User: The target is type III pantothenate kinase from Leptotrichia hofstadii: MAAKKLYPEKELLIIDFGTATTFDMIKDSTYMGGCILPGITLSINALFSNTAALPKIEFTEPETVLGINTISQINAGIFYGNVGAIKELILQYKNSFPNTYVIATGGQGQKISEYIEEIDEYVAKLGEMGIFEFYTKLHKNK

The starting minibinder has 79 residues: SPPPTRKEIKEDLRRIEAFLEKYADKSPLAAKALAATREAIRVLEESGGDEDEPITLDEFLAVHEAKVNYLDFIFSPNN

Predicted structure:
């Protein structure tokens, strides 16, 4: 009568914080598609591509969104703009896939995850072994 | 909308392969991306899956590696 699933249904959103920030949606072990936006470093570089002075901007939470000088105004915009874009994109996927588990990877993924509560887990390496071990933990039969 | 099919993903990978072939002998990043793209194509072709169906998570891992390396090449300053 009722079909029993041996594994809990999980939807996976994979966010790779690389040169570009990529989003890829998985449902029932099937790739559903995704999106791509400029990565954080690329976004910073685009802002400074036409300037003679290139101040160093770190991706850190500013004290206030109301920056008082050019550097702090750039920092506030880059931080809240990128965090906001990532949060909004996660929301859009969750509107269509309500049970989505959100995995971050990529060079700065662990640090960035601290600022984005919608990210559930950081995985250093997406290779078959890492994803397989993670999937096995979620579906472990005890 | 329906998820991308194996055929559509392979078509995209073949366009990327053709683009990268122009740069692979001049850029180590392009050569790396080309190798990953060819591996993704091989994985999709050897899996035996229906061309009109979506790819699986296991197949996606190879496609993701190809995509990340391609984006590394096209958006990196002279690396």

Where do they meet?

Expert: The binder's third helix lies across target strand residues including Asp16, Thr22, Asp24 and Ile26, and reaches Leu42 and Leu126 in the target's helices. Binder loops meet the target strand from Thr30 to Gly33. All structures and outcomes here come from comparing computed models, not from measurement.

User: Binder Leu57, in the third helix, touches target Ile26, Ser29 and Ile131. Tell me plainly whether L57F helps or harms binding.

Expert: It is predicted to help, and this variant becomes the parent. Phe57 keeps those contacts and a backbone hydrogen bond to Ser29, and adds target Ile14 and Met129. The larger ring probably fills this hydrophobic patch better.

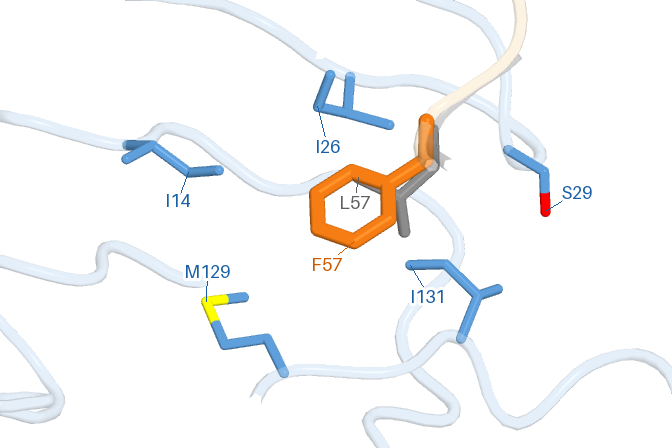
L57F beside target Ile14, Ile26 and Met129, with the old side chain gray, the new one orange and target residues blue. Throughout, dashed lines are the polar contacts of just the one model drawn; only those that persist from model to model count as bonds in the text.

User: Binder Phe57 covers that patch, and His64, further along the helix, hydrogen-bonds to target Asp16. Does F57L+H64F confer improved recognition?

Expert: No, predicted recognition worsens. Leu57 gives up target Ile14 and Met129, while Phe64 touches Asp16 but cannot hydrogen-bond to it. Either loss could be responsible.

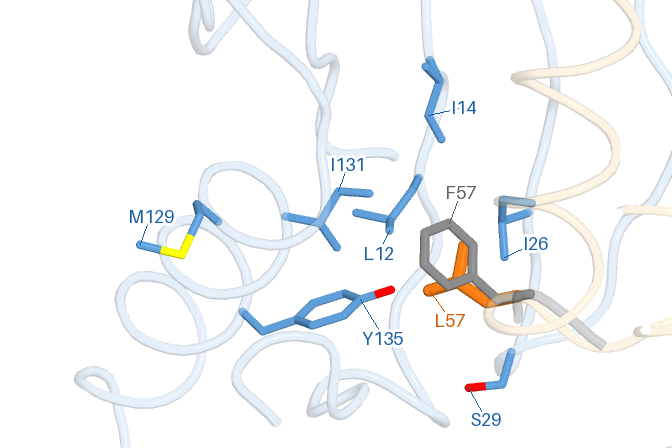
F57L among target Ile14, Ile26, Met129 and Tyr135.

User: Binder Ile9, in the first helix, touches target Tyr31, and Phe75, in the third, meets target Leu42. Is binding impaired by I9P+F75A?

Expert: Yes, severely, in the model. Pro9 has no lasting target contact, though Ala75 still reaches Leu42. Proline may disrupt its helix and alanine offers less hydrophobic surface, but their effects cannot be separated.

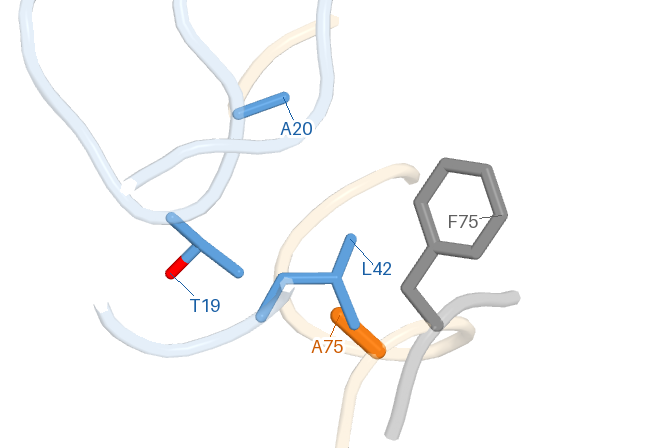
F75A near target Thr19, Ala20 and Leu42.

User: Binder Phe60 rests against target Asp24, Ile26 and Tyr31. Does F60Y leave binding intact?

Expert: Yes, predicted binding is essentially untouched, and the parent keeps Phe60. Tyr60 adds contact with target Ile14 and a hydrogen bond to Asp24, while binder Lys67 leaves target Thr22. The cost of stripping water from the hydroxyl may offset the gains.

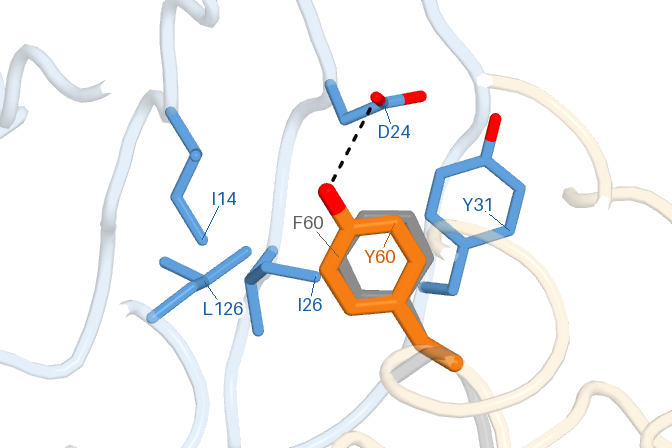
F60Y with target Ile14, Asp24, Ile26 and Tyr31.

User: Binder Asp72, late in the third helix, hydrogen-bonds to Thr19 in a target loop. Does D72Q improve binding, or is it a liability?

Expert: It's a predicted liability. Gln72 only grazes Thr19, without the hydrogen bond. The shorter, charged aspartate seems better placed to accept it.

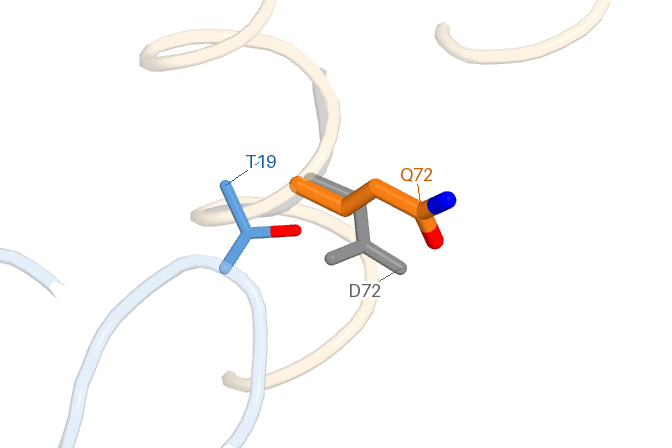
D72Q beside target Thr19.

User: Binder loop residue Thr56 brushes target Ser29, while Lys67 forms a salt bridge with target Asp24 and touches Thr22. Does T56D+K67R help or harm?

Expert: It helps predicted binding, and this variant becomes the parent, retaining Phe57. Asp56 lightly touches target Ser29 and Thr30, Arg67 keeps lysine's partners, and Phe57 loses its packing against Ser29. Arginine's broad charged group may suit Asp24 better, but the contacts neither explain the gain nor show which substitution supplies it.

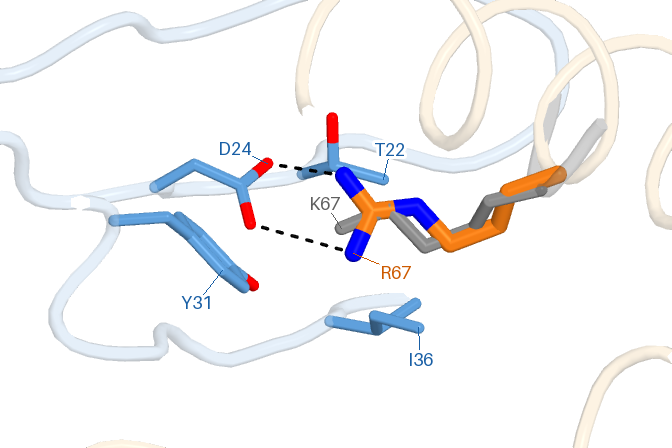
K67R near target Thr22 and Asp24.

User: Binder loop residue Ile55 lies against target Tyr31, their backbones hydrogen-bonded, and Asp72 bonds to target Thr19. Does I55T+D72L improve recognition?

Expert: No, modelled recognition worsens greatly. Thr55 keeps the backbone bond but loses the packing, Leu72 scarcely reaches Thr19, and binder Phe75 loses its contact with that threonine. Giving up both nonpolar packing and a hydrogen bond probably compounds the damage.

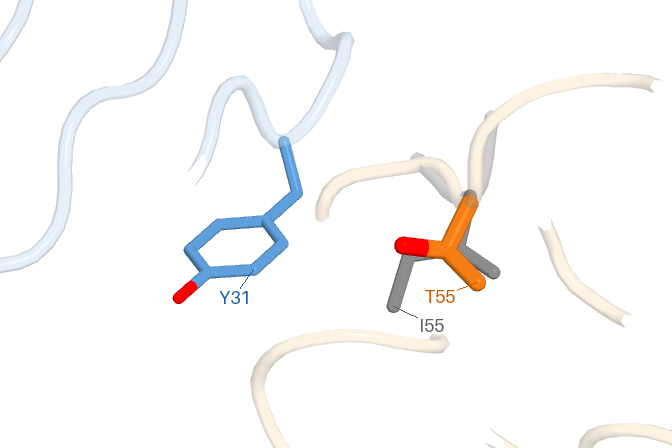
I55T beside target Tyr31.

User: Binder Pro4, in the opening loop, touches target Tyr31 and Gly33, and Phe60 meets target Asp24, Ile26 and Tyr31. Is binding impaired by P4R+F60L?

Expert: Yes, predicted binding falls sharply. Arg4 finds no stable partner, Leu60 loses Asp24, and binder Phe57 loses target Met129. The rigid proline and broad aromatic ring may both fit this surface better than their replacements.

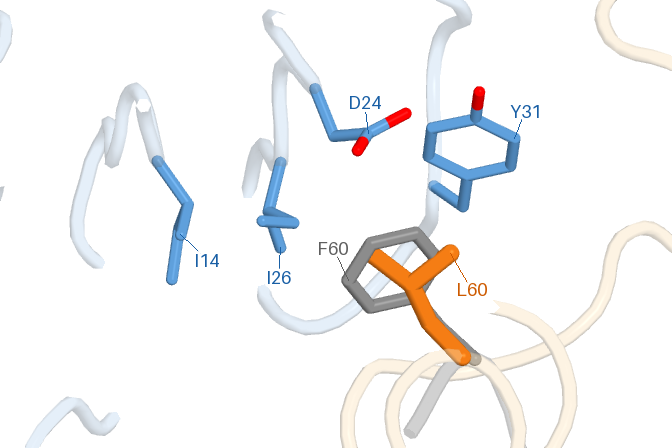
F60L among target Asp24, Ile26 and Tyr31.

User: Binder Arg67 pairs with target Asp24, while Leu71, a helical turn away, skims target Thr19, Ala20, Thr22 and Ile36. Does R67Q+L71F leave binding intact?

Expert: No, it impairs predicted binding. Phe71 settles against Ala20 and Ile36, but neutral Gln67 loses the salt bridge. The added packing apparently cannot make up for the missing charge pair.

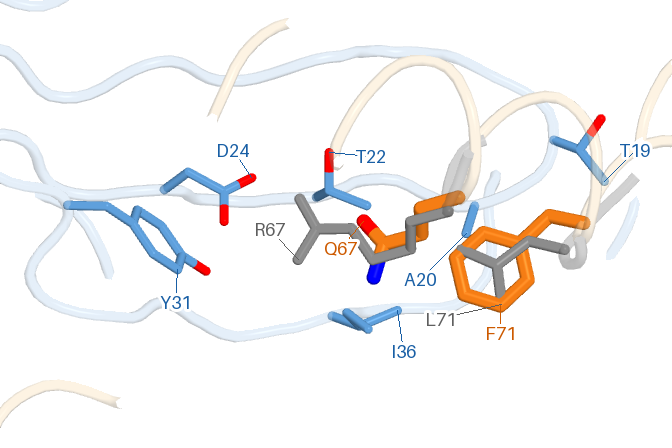
R67Q+L71F with target Ala20, Thr22, Asp24 and Ile36.

User: Binder Pro3 touches target Met32, and His64 hydrogen-bonds to target Asp16. Is P3W+H64V an improvement or a liability?

Expert: It's a major liability in the model. Trp3 keeps Met32 and adds target Phe97, but Val64 makes no consistent contact. Binder Phe57 and Leu61 also lose target Met129 and Leu126, respectively. Removing Asp16's polar partner is a plausible cause, as with H64F, though neither variant isolates it.

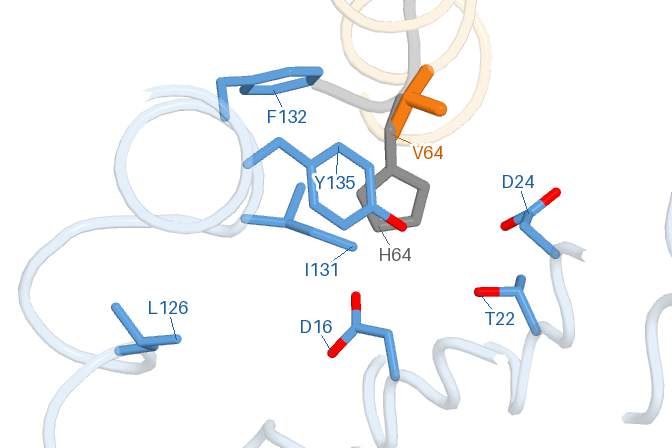
H64V near target Asp16, Thr22 and Leu126.

User: Binder Ile55 and Asp72 engage target Tyr31 and Thr19, respectively. Tell me plainly whether I55F+D72M helps or harms.

Expert: It harms predicted binding greatly. The binder cannot be placed reliably on the target, so there are no trustworthy contacts to explain why.

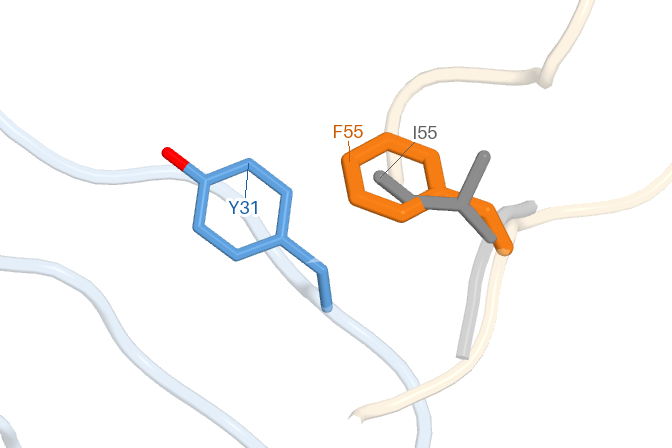
I55F with target Tyr31.

User: Binder Phe57 covers target Ile14, Ile26 and Met129, while Arg67 meets target Thr22 and Asp24. Does F57S+R67I confer improved recognition?

Expert: No, computed recognition is far worse. Ser57 holds only target Ser29, Ile67 has no steady partner, and the binder shifts, with its Leu61 leaving target Leu126. Losing the hydrophobic anchor and salt bridge together probably unseats the helix.

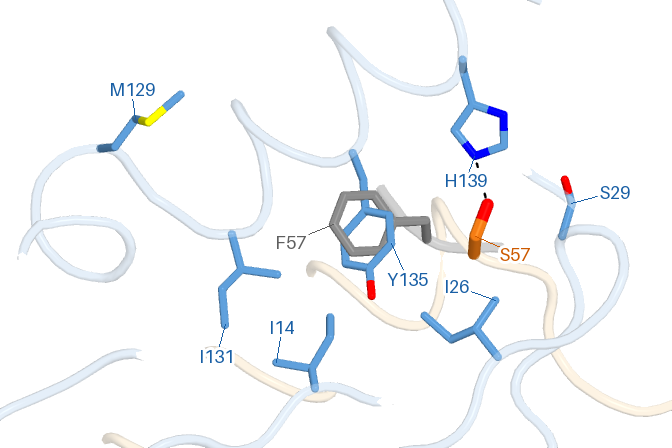
F57S among target Ile14, Ile26, Ser29 and Met129.

User: Binder Leu61, in the third helix, leans on target Leu126. Is binding impaired by L61Q?

Expert: Yes, it is predicted to be. Gln61 trades that contact for a hydrogen bond to the backbone of target Gly127, and binder Phe57 exchanges target Ile14 and Met129 for Phe132. Nonpolar packing seems worth more here than the new bond.

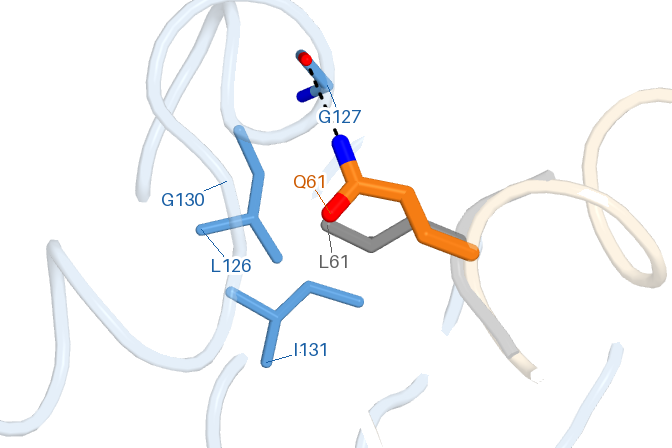
L61Q beside target Leu126 and Gly127.

User: Does L61G, which removes that same side chain from beside target Leu126, leave binding intact?

Expert: No, modelled binding weakens. Gly61 makes no lasting contact, and binder Phe57 again loses target Met129. Glycine may also loosen the helix, but lost leucine packing would account for both substitutions here.

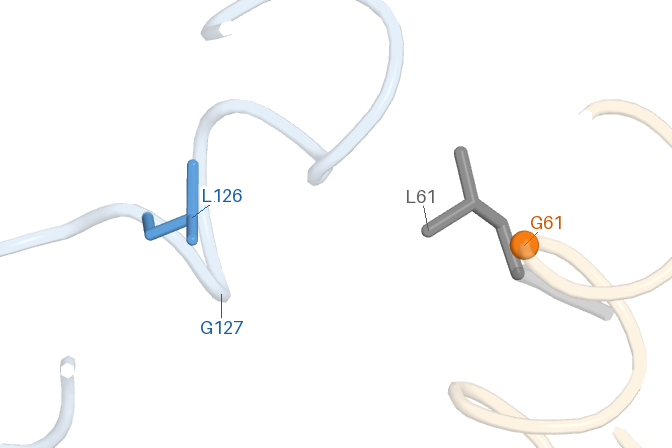
L61G beside target Leu126 and Gly127.

User: Binder Pro3 rests on target Met32, and Phe57 on target Ile14, Ile26 and Met129. Does P3V+F57Y improve binding, or is it a liability?

Expert: It's expected to be a liability. Val3 keeps Met32, but neighbouring Pro4 trades target Tyr31 for Met32. Tyr57 touches target Ile26 and Ile131, losing Ile14 and Met129. Its hydroxyl may suit the greasy patch poorly, although the altered loop could also contribute.

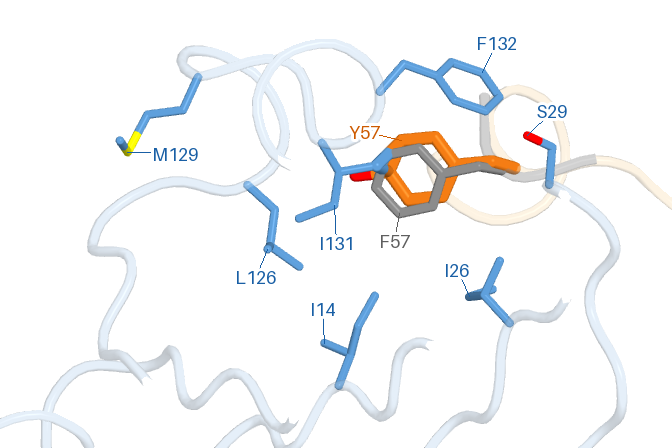
F57Y among target Ile14, Ile26, Met129 and Ile131.

User: Binder Arg67 contacts target Thr22 and Asp24, and Asp72 bonds to target Thr19. Does R67K+D72Y help or harm?

Expert: It harms predicted binding. Lys67 keeps the salt bridge but loses Thr22, and Tyr72 only brushes Thr19. Binder Phe57 and Phe75 lose target Ile14 and Thr19, respectively, while binder Asp58 gains a salt bridge to target Lys4. The missing Thr19 hydrogen bond probably contributes, as with D72Q.

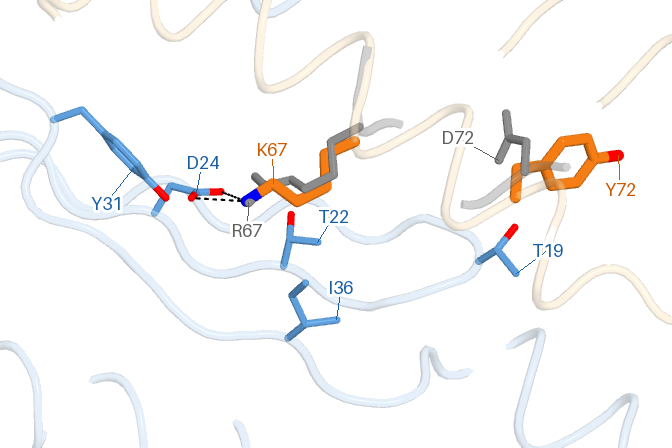
R67K+D72Y with target Thr19, Thr22 and Asp24.

User: Which design is best overall?

Expert: The parent carrying T56D+L57F+K67R, which has a confidently modelled interface and is predicted to bind far better than the starting design: SPPPTRKEIKEDLRRIEAFLEKYADKSPLAAKALAATREAIRVLEESGGDEDEPIDFDEFLAVHEARVNYLDFIFSPNN

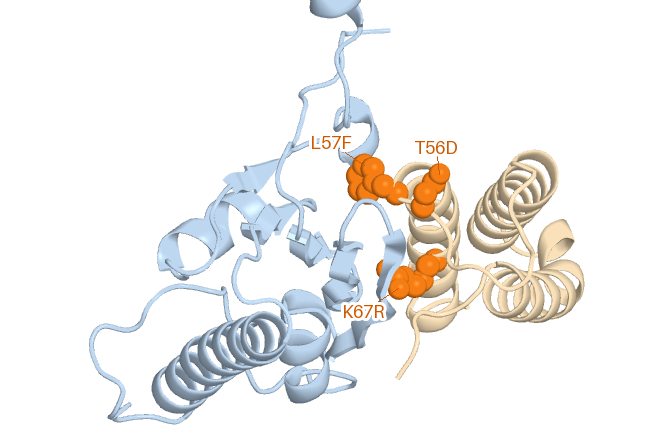
The whole final complex, with the target pale blue, the binder pale orange and the side chains changed by T56D+L57F+K67R as orange spheres.

User: What does this target want from a binder?

Expert: The predictions favor a helix that combines hydrophobic packing with well-placed polar partners. Binder Phe57 fills the patch at target Ile14, Ile26 and Met129, position 60 accepts phenylalanine or tyrosine, and Leu61 covers target Leu126. Further along, the favored pairings are His64 with target Asp16, a positive residue at 67 with target Asp24, and Asp72 with target Thr19. Arginine at 67 shows its advantage only in combination with Asp56.

At the edges, the models favor keeping binder Pro4 and Ile55 against target Tyr31, and Phe75 against target Leu42, though the evidence for these, as for positions 64 and 67, comes from paired substitutions. They argue against smaller or more polar side chains at 57 and 61, and against trading the polar partners at 64, 67 and 72 for hydrophobic ones. An added hydrogen bond or salt bridge is no guarantee of better predicted binding when existing contacts are lost.